# Nanobody mutations against an anti-sigma factor antagonist

The target is a bacterial anti-sigma factor antagonist: MEIKKTKDTGKLTIDIDGRLDTTTAPQLEKELGEQLNGVTELVFDLEKLEYISSAGLRVLLSAQKTMNKQGKMVVKNANEAVMEIFDVTGFVDILNIEGA

The starting nanobody, numbered sequentially along its chain: QLQLVESGGGLVQAGGSLRLSCTASGSYVRIGWFRQGPGKEREFVAYIISLPGQTYYADSVKGRFTISRDNAKNTLYLQMNSLKSEDTAVYYCAAYVLTRRRLETVWGKGTRVTVSS

Computed backbone of the complex, before any changes:
């Protein structure tokens, strides 16, 4: 799993390449813990994300809870497989999802 | 591997009631009921999303059927009231399981409900 970060005036964009699962979710969680201070707009670009497990979903939920306090969070470009996971888990009602 | 075991099917008169049960051996992200009537395709009846617990119903059963669960027993219920002959079917418990590798669907073996007029 590779994570690419892009910053622009209180906006943080996270590009995730690969799989977000039990073995890789801690890396994302650490990056968010270090980088979210002062961020008012958080964007997850999931164009290259292949799969997300329950562990990955918990990291996104934690990020959403943090951003509810300090700004907004958007998830975009998830593929059909990842969108199905969001749908069946009810995350489509929790996350702000654009550009599917 | 998740296993689903249905029970509670049987013969009931039109207008009557019946409660189906489905006991799950493990965790799931969505669980619900489907049915297949004679010579028909399997159709959705009702489901619960495990978190936050939201329920959904097919239009044909709204107001007559109630889906619920007992988390302590890991058991799903379908209370069927005001039964009609059209409700005659094999009822299947089905769940979505989000594994480390993929989203999977698990089906029970079914329980038969016959509604006589």
């Amino acid at each position: 799993m590779e994570i690419k970060k892009t910053k622009d005036t209180g906006k943080l964009t996270i590009d995730i390449d690969g799989r977000l699962d039990t073995t890789t979710a801690p890396q994302l969680e650490k990056e968010l813990g270090e980088q979210l201070n002062g961020v008012t707009e958080l964007v997850f670009d999931l164009e290259k994300l292949e799969y997300i497990s329950s562990a990955g979903l918990r990291v996104l939920l934690s990020a959403q809870k943090t951003m509810n306090k300090q700004g907004k969070m958007v998830v975009k470009n998830a593929n059909e497989a990842v969108m199905e996971i969001f749908d069946v888990t009810g995350f489509v009602d929790i996350l702000n999802i654009e550009g599917a | 591997q998740l296993q689903l075991v249905e029970s509670g099917g049987g013969l009931v008169q039109a207008g009557g009631s019946l409660r189906l049960s489905c006991t799950a051996s493990g965790s799931y992200v969505r669980i619900g009921w489907f049915r297949q009537g004679p010579g028909k395709e399997r159709e959705f009846v009702a489901y619960i999303i495990s978190l936050p617990g939201q329920t959904y119903y097919a239009d044909s059963v709204k107001g007559r059927f109630t889906i619920s669960r007992d988390n302590a027993k890991n058991t799903l219920y379908l209370q069927m009231n005001s039964l009609k002959s059209e409700d005659t079917a094999v009822y299947y418990c089905a769940a979505y399981v989000l594994t480390r590798r993929r989203l999977e669907t698990v089906w029970g073996k079914g329980t038969r409900v016959t509604v006589s007029s």

All structures and binding effects described here are computed rather than measured.

## Round 1

Problem: The nanobody's Thr99 makes a backbone hydrogen bond to target Tyr51. What does T99M do?

Solution: Predicted affinity falls, and the variant cannot be placed reliably on the target. Methionine offers the same backbone atoms, so the short, branched threonine may matter for the loop's shape. Thr99 stays.

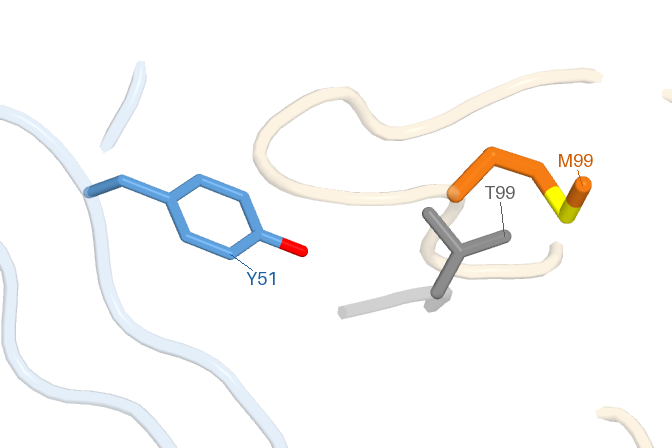
T99M near target Tyr51, overlaid on the parent's pose, with the old side chain gray, the new one orange and target residues blue. Dashes in these pictures mark polar contacts in a single prediction; the text goes by what most predictions agree on, which may be fewer bonds.

## Round 2

Problem: Binder Val29 rests against target Thr89, a helix residue. How does the larger aromatic side chain of V29Y fare?

Solution: The mutation is predicted to destabilize the complex. No dependable binding arrangement emerges, perhaps because a ring crowds a space suited to valine. The parent sequence is kept.

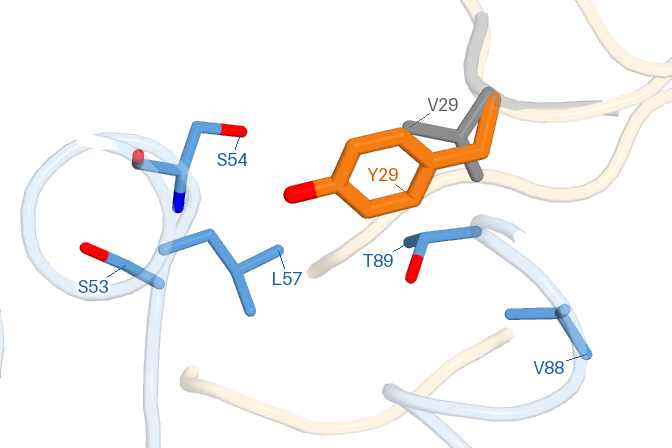
V29Y overlaid on the parent's pose, with target Ser53, Ser54, Leu57, Val88 and Thr89.

## Round 3

Problem: Binder Ile49 touches target Thr89 and Gly90, where a helix gives way to a loop. What follows from I49H?

Solution: Predicted binding is weaker, and the variant's position is uncertain. A flat, polar imidazole is probably a poor match for the surface that isoleucine covers. Ile49 is retained.

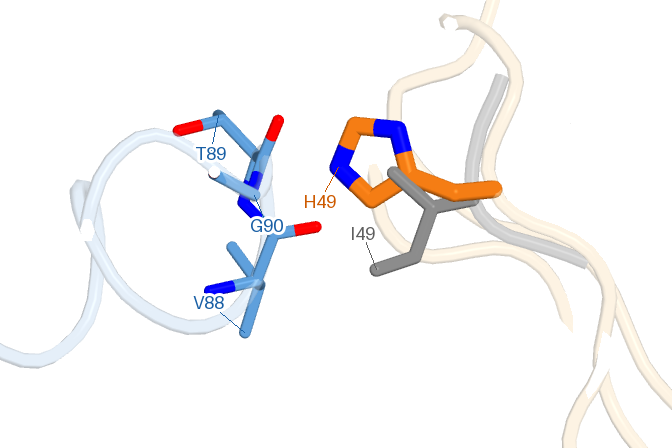
I49H overlaid on the parent's pose, beside target Val88, Thr89 and Gly90.

## Round 4

Problem: Binder Tyr96 lies against Val88 on a target helix. What happens when Y96A trims it to a methyl group?

Solution: The change is predicted to be harmful and is dropped. The modelled complex is no longer well defined, plausibly because alanine is too short to cover the hydrophobic Val88.

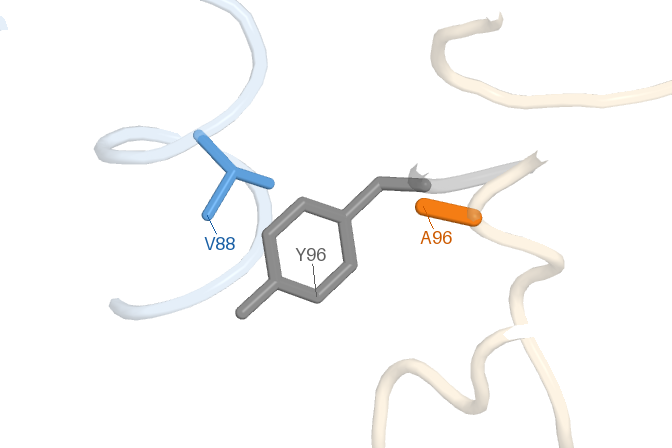
Y96A beside target Val88.

## Round 5

Problem: Binder Arg30 also leans on target Val88. How does R30Q, shorter and uncharged, compare?

Solution: It is predicted to weaken binding, so Arg30 stays. With no trustworthy placement, glutamine's contacts are unknown; the loss could reflect arginine's reach, its charge or both.

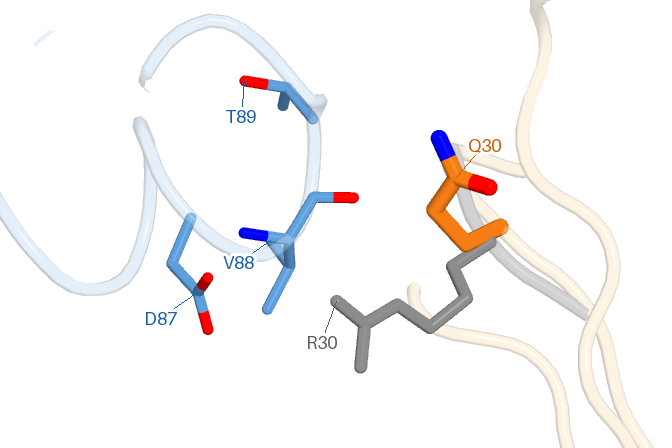
R30Q overlaid on the parent's pose, near target Asp87, Val88 and Thr89.

## Round 6

Problem: Binder Gln54 has no consistent contact with the target. What is the effect of adding a positive charge through Q54K?

Solution: The mutation is predicted to be harmless, with no clear benefit. Lysine likewise finds no lasting partner, which suggests that this position lies outside the interface. The parent sequence keeps Gln54.

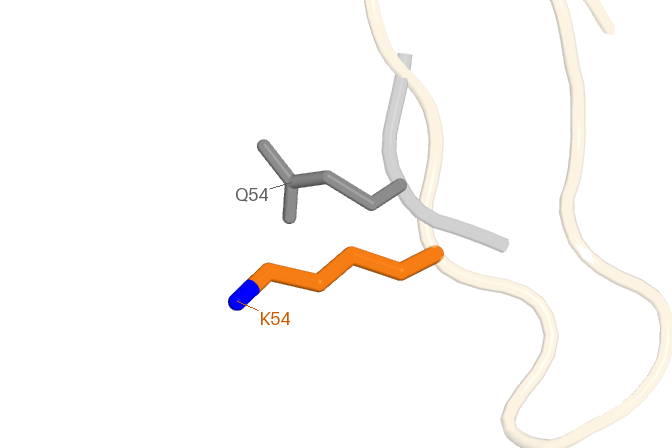
Q54K, with no target residue near enough to be drawn.

## Round 7

Problem: R30W puts a broad indole ring in place of the binder arginine that meets target Val88. What is the result?

Solution: Predicted affinity falls, and no convincing complex is obtained. Since glutamine also fares worse, neither polarity nor bulk alone seems to replace a long, flexible, charged side chain. Arg30 remains.

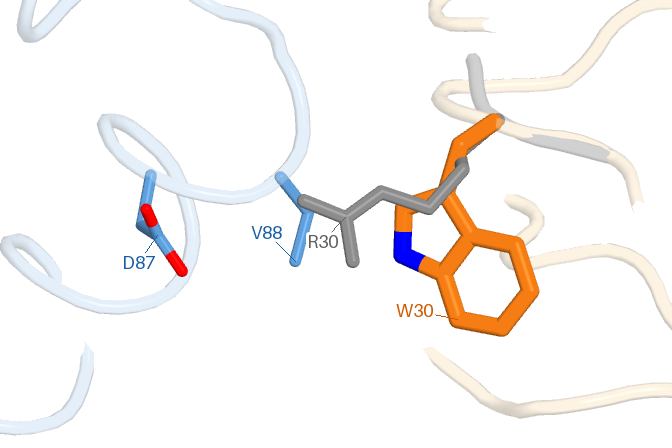
R30W overlaid on the parent's pose, beside target Asp87 and Val88.

## Round 8

Problem: I49L swaps the binder isoleucine touching target Thr89 and Gly90 for its isomer. Does moving a branch matter?

Solution: Yes, it is predicted to destabilize the complex, leaving the binding geometry unresolved. Together with the histidine result, this suggests that the site depends on isoleucine's shape as well as its hydrophobicity. The parent sequence stands.

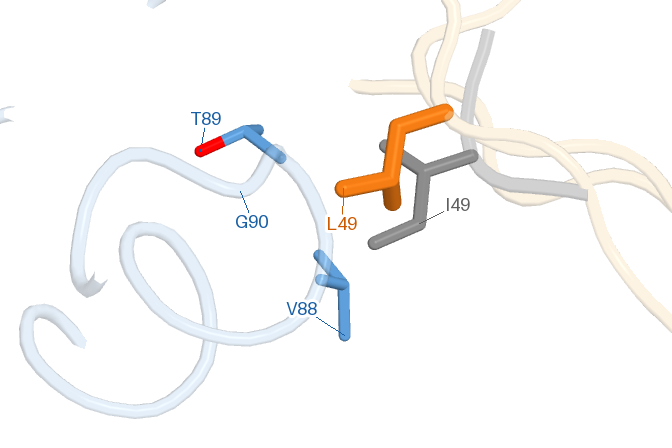
I49L near target Val88, Thr89 and Gly90.

## Round 9

Problem: Binder Arg100 forms a backbone hydrogen bond with Arg19, in a target loop that also carries Asp21. What does the charge reversal R100D do?

Solution: Predicted affinity rises sharply, and R100D enters the parent sequence. Asp100 keeps the bond to Arg19, nestles against target Asp21 and Thr22, and hydrogen bonds to the Thr22 backbone and side chain and to target Ser53. Elsewhere, binder Leu51 meets target Leu61 and binder Leu98 gains a backbone hydrogen bond to target Ser54, while binder Leu103 leaves target Glu84. The new hydrogen bonds apparently outweigh repulsion from the nearby Asp21.

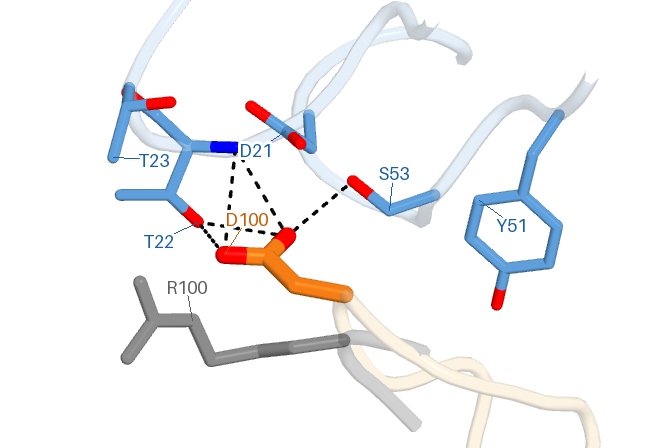
R100D among target Asp21, Thr22, Thr23, Tyr51 and Ser53.

## Round 10

Problem: Binder Asp100 now links target Thr22 and Ser53 through hydrogen bonds. How does D100Y, which offers a hydroxyl on a ring, perform?

Solution: Predicted binding is much weaker. Tyr100 retains only the backbone bond to target Arg19. Binder Leu98 loses its bond to target Ser54, although binder Leu103 regains target Glu84. Tyrosine is probably too large to put its hydroxyl where the carboxylate sits. Asp100 is kept.

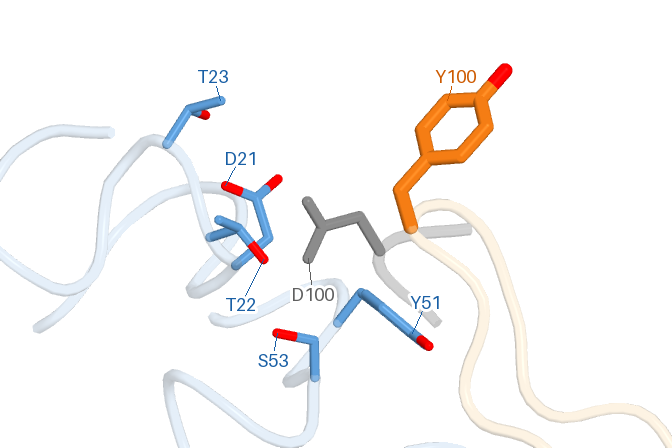
D100Y with target Asp21, Thr22, Thr23, Tyr51 and Ser53.

## Round 11

Problem: Binder Leu98 sits among target Tyr51, Ser53, Ser54, Leu57 and Ile85, with a backbone hydrogen bond to Ser54. What comes of L98I?

Solution: The swap is predicted to weaken binding. Ile98 touches only Ser53 and Ile85, and the hydrogen bond disappears. Branching closer to the backbone likely keeps it from filling the site as leucine does, so Leu98 stays.

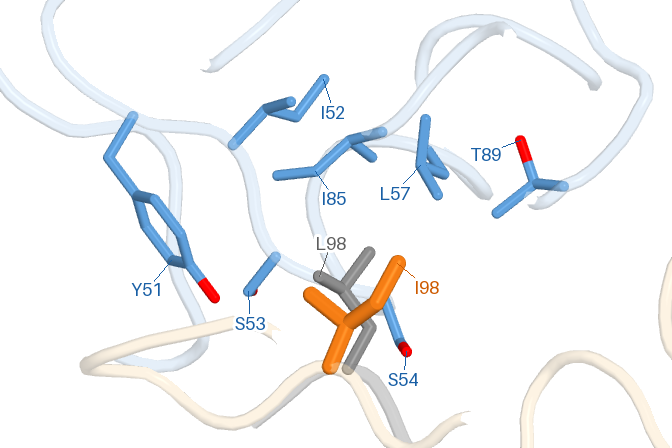
L98I surrounded by target Tyr51, Ile52, Ser53, Ser54, Leu57, Ile85 and Thr89.

## Round 12

Problem: Binder Asp100 bonds to target Thr22 and Ser53 while lying close to the target's negatively charged Asp21. What happens when D100N removes its charge?

Solution: Predicted affinity is about unchanged. Asn100 makes the same hydrogen bonds without the like-charge pairing. Binder Arg30 gains a hydrogen bond to the backbone of target Asp87, and binder Leu103 touches target Glu84. Compact shape and hydrogen bonding thus seem to count for more than negative charge. The parent sequence retains Asp100.

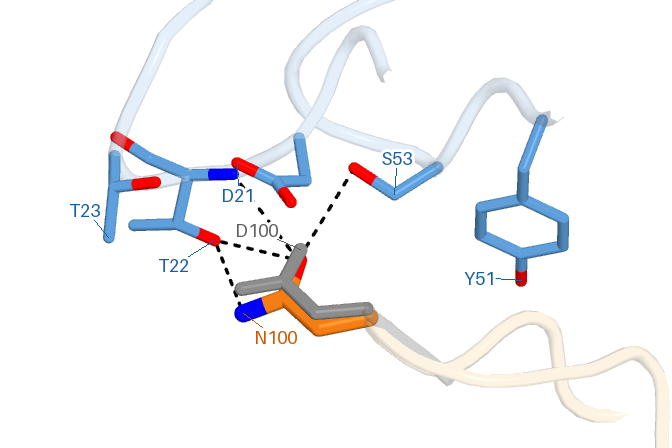
D100N beside target Asp21, Thr22, Thr23, Tyr51 and Ser53.

## Round 13

Problem: D100L replaces the binder aspartate bridging target Thr22 and Ser53 with a similarly branched, nonpolar side chain. How does it fare?

Solution: It is predicted to be very harmful and is discarded. The nanobody has no credible placement on the target. Leucine's side chain cannot form hydrogen bonds, supporting the inference that this site needs polarity as well as modest size.

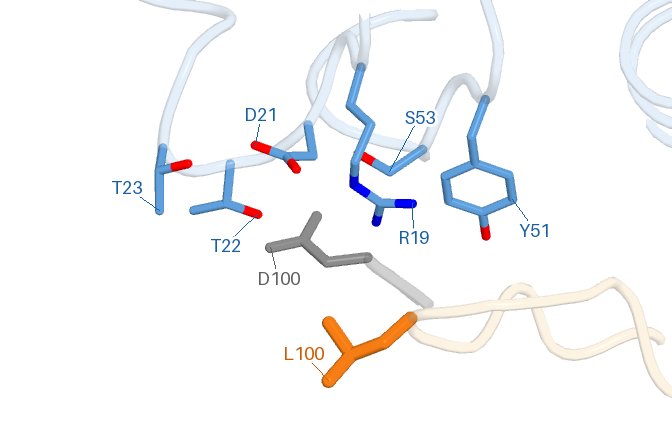
D100L near target Arg19, Asp21, Thr22, Thr23, Tyr51 and Ser53.

## Round 14

Problem: Binder Pro52 contacts Ile94 on a target helix. What does P52N do by exchanging its rigid ring for a polar amide?

Solution: The mutation is predicted to stabilize the complex greatly and joins R100D in the parent sequence. Asn52 itself has no persistent target contact, but its neighbour Leu51 moves from target Leu61 to target Phe91 and Ile94. Binder Ile49 loses touch with target Thr89. Removing proline may free the loop to seat Leu51 on a more suitable hydrophobic patch.

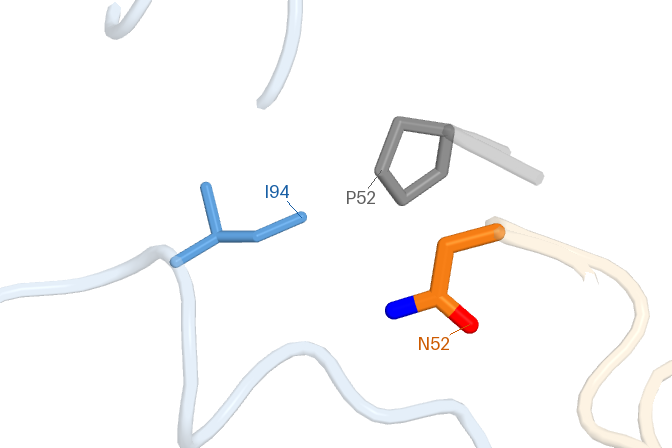
P52N beside target Ile94.

## Round 15

Problem: Binder Thr99 still holds target Tyr51 by a backbone hydrogen bond. What does an aromatic ring bring in T99F?

Solution: Predicted affinity falls steeply. Phe99 keeps that bond, but the adjacent Leu98 loses its backbone bond to target Ser54. As with methionine, a larger side chain may disturb a loop conformation that threonine supports. Thr99 is retained.

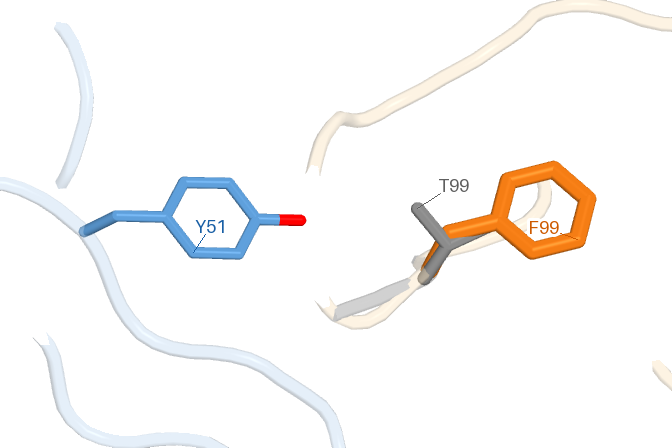
T99F next to target Tyr51.

## Round 16

Problem: Binder Thr105 makes no sustained contact with the target. What is the effect of the more hydrophobic T105L?

Solution: Predicted binding is stronger, and the mutation is carried forward. Leu105 has no regular target partner either, but binder Leu103 now reaches target Ile85. An indirect adjustment of the loop is plausible, though the contacts do not establish the cause.

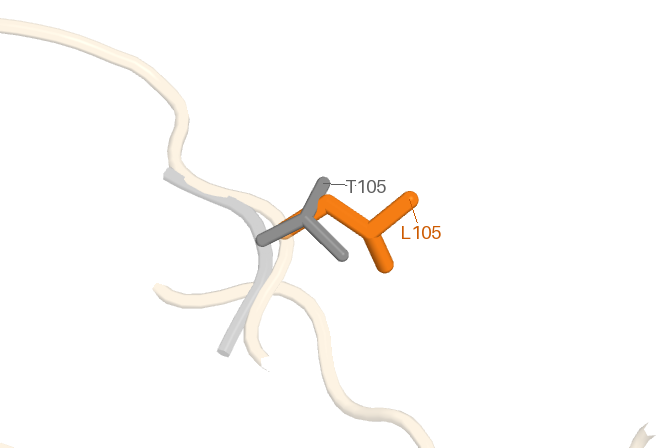
T105L, with no target residue close enough to be shown.

## The resulting design

The best variant in the series carries P52N+R100D+T105L. Its predicted binding is far stronger than that of the starting nanobody, and its interface is modelled with confidence.

Final sequence: QLQLVESGGGLVQAGGSLRLSCTASGSYVRIGWFRQGPGKEREFVAYIISLNGQTYYADSVKGRFTISRDNAKNTLYLQMNSLKSEDTAVYYCAAYVLTDRRLELVWGKGTRVTVSS

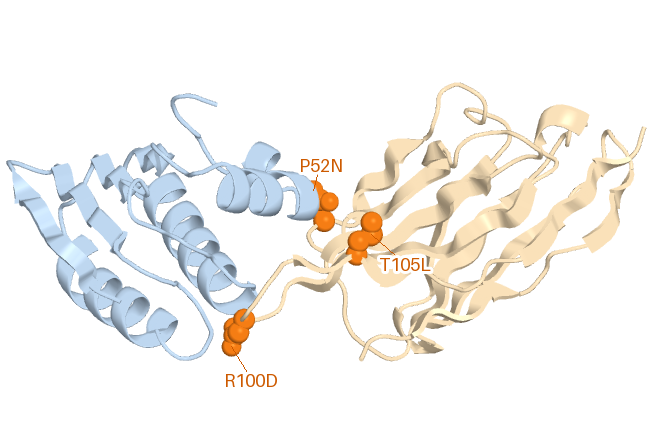
The whole final complex, with the target pale blue, the binder pale orange and the side chains of P52N+R100D+T105L as orange spheres.

## What this target wants from a binder

At the target's loops, the predictions favor close hydrogen bonding. Binder residues 99 to 102 make backbone bonds to target Arg19 and Tyr51, and threonine is preferred to methionine or phenylalanine at 99. Position 100 does best with a short polar side chain, aspartate or asparagine, that engages target Thr22 and Ser53. Leucine at 98 spans the loop and helix surfaces, touching target Tyr51, Ser53, Leu57 and Ile85.

Along the helices, the predictions favor well-fitted packing: binder Tyr96, Arg30 and Leu103 around target Val88, with Arg30 also bonding to the target backbone at Asp87 and Val88. Compact, branched Val29 and Ile49 of the binder cover target Thr89 and Gly90, and binder Leu51 meets target Phe91 and Ile94. Asparagine at 52 and leucine at 105 appear to help indirectly, through nearby binder residues.

The predictions argue against long, bulky or nonpolar side chains at binder position 100, enlarging 29 or 99, removing the ring at 96, and trading Arg30 for glutamine or tryptophan. Even exchanging leucine and isoleucine, at 49 or 98, is predicted to weaken binding.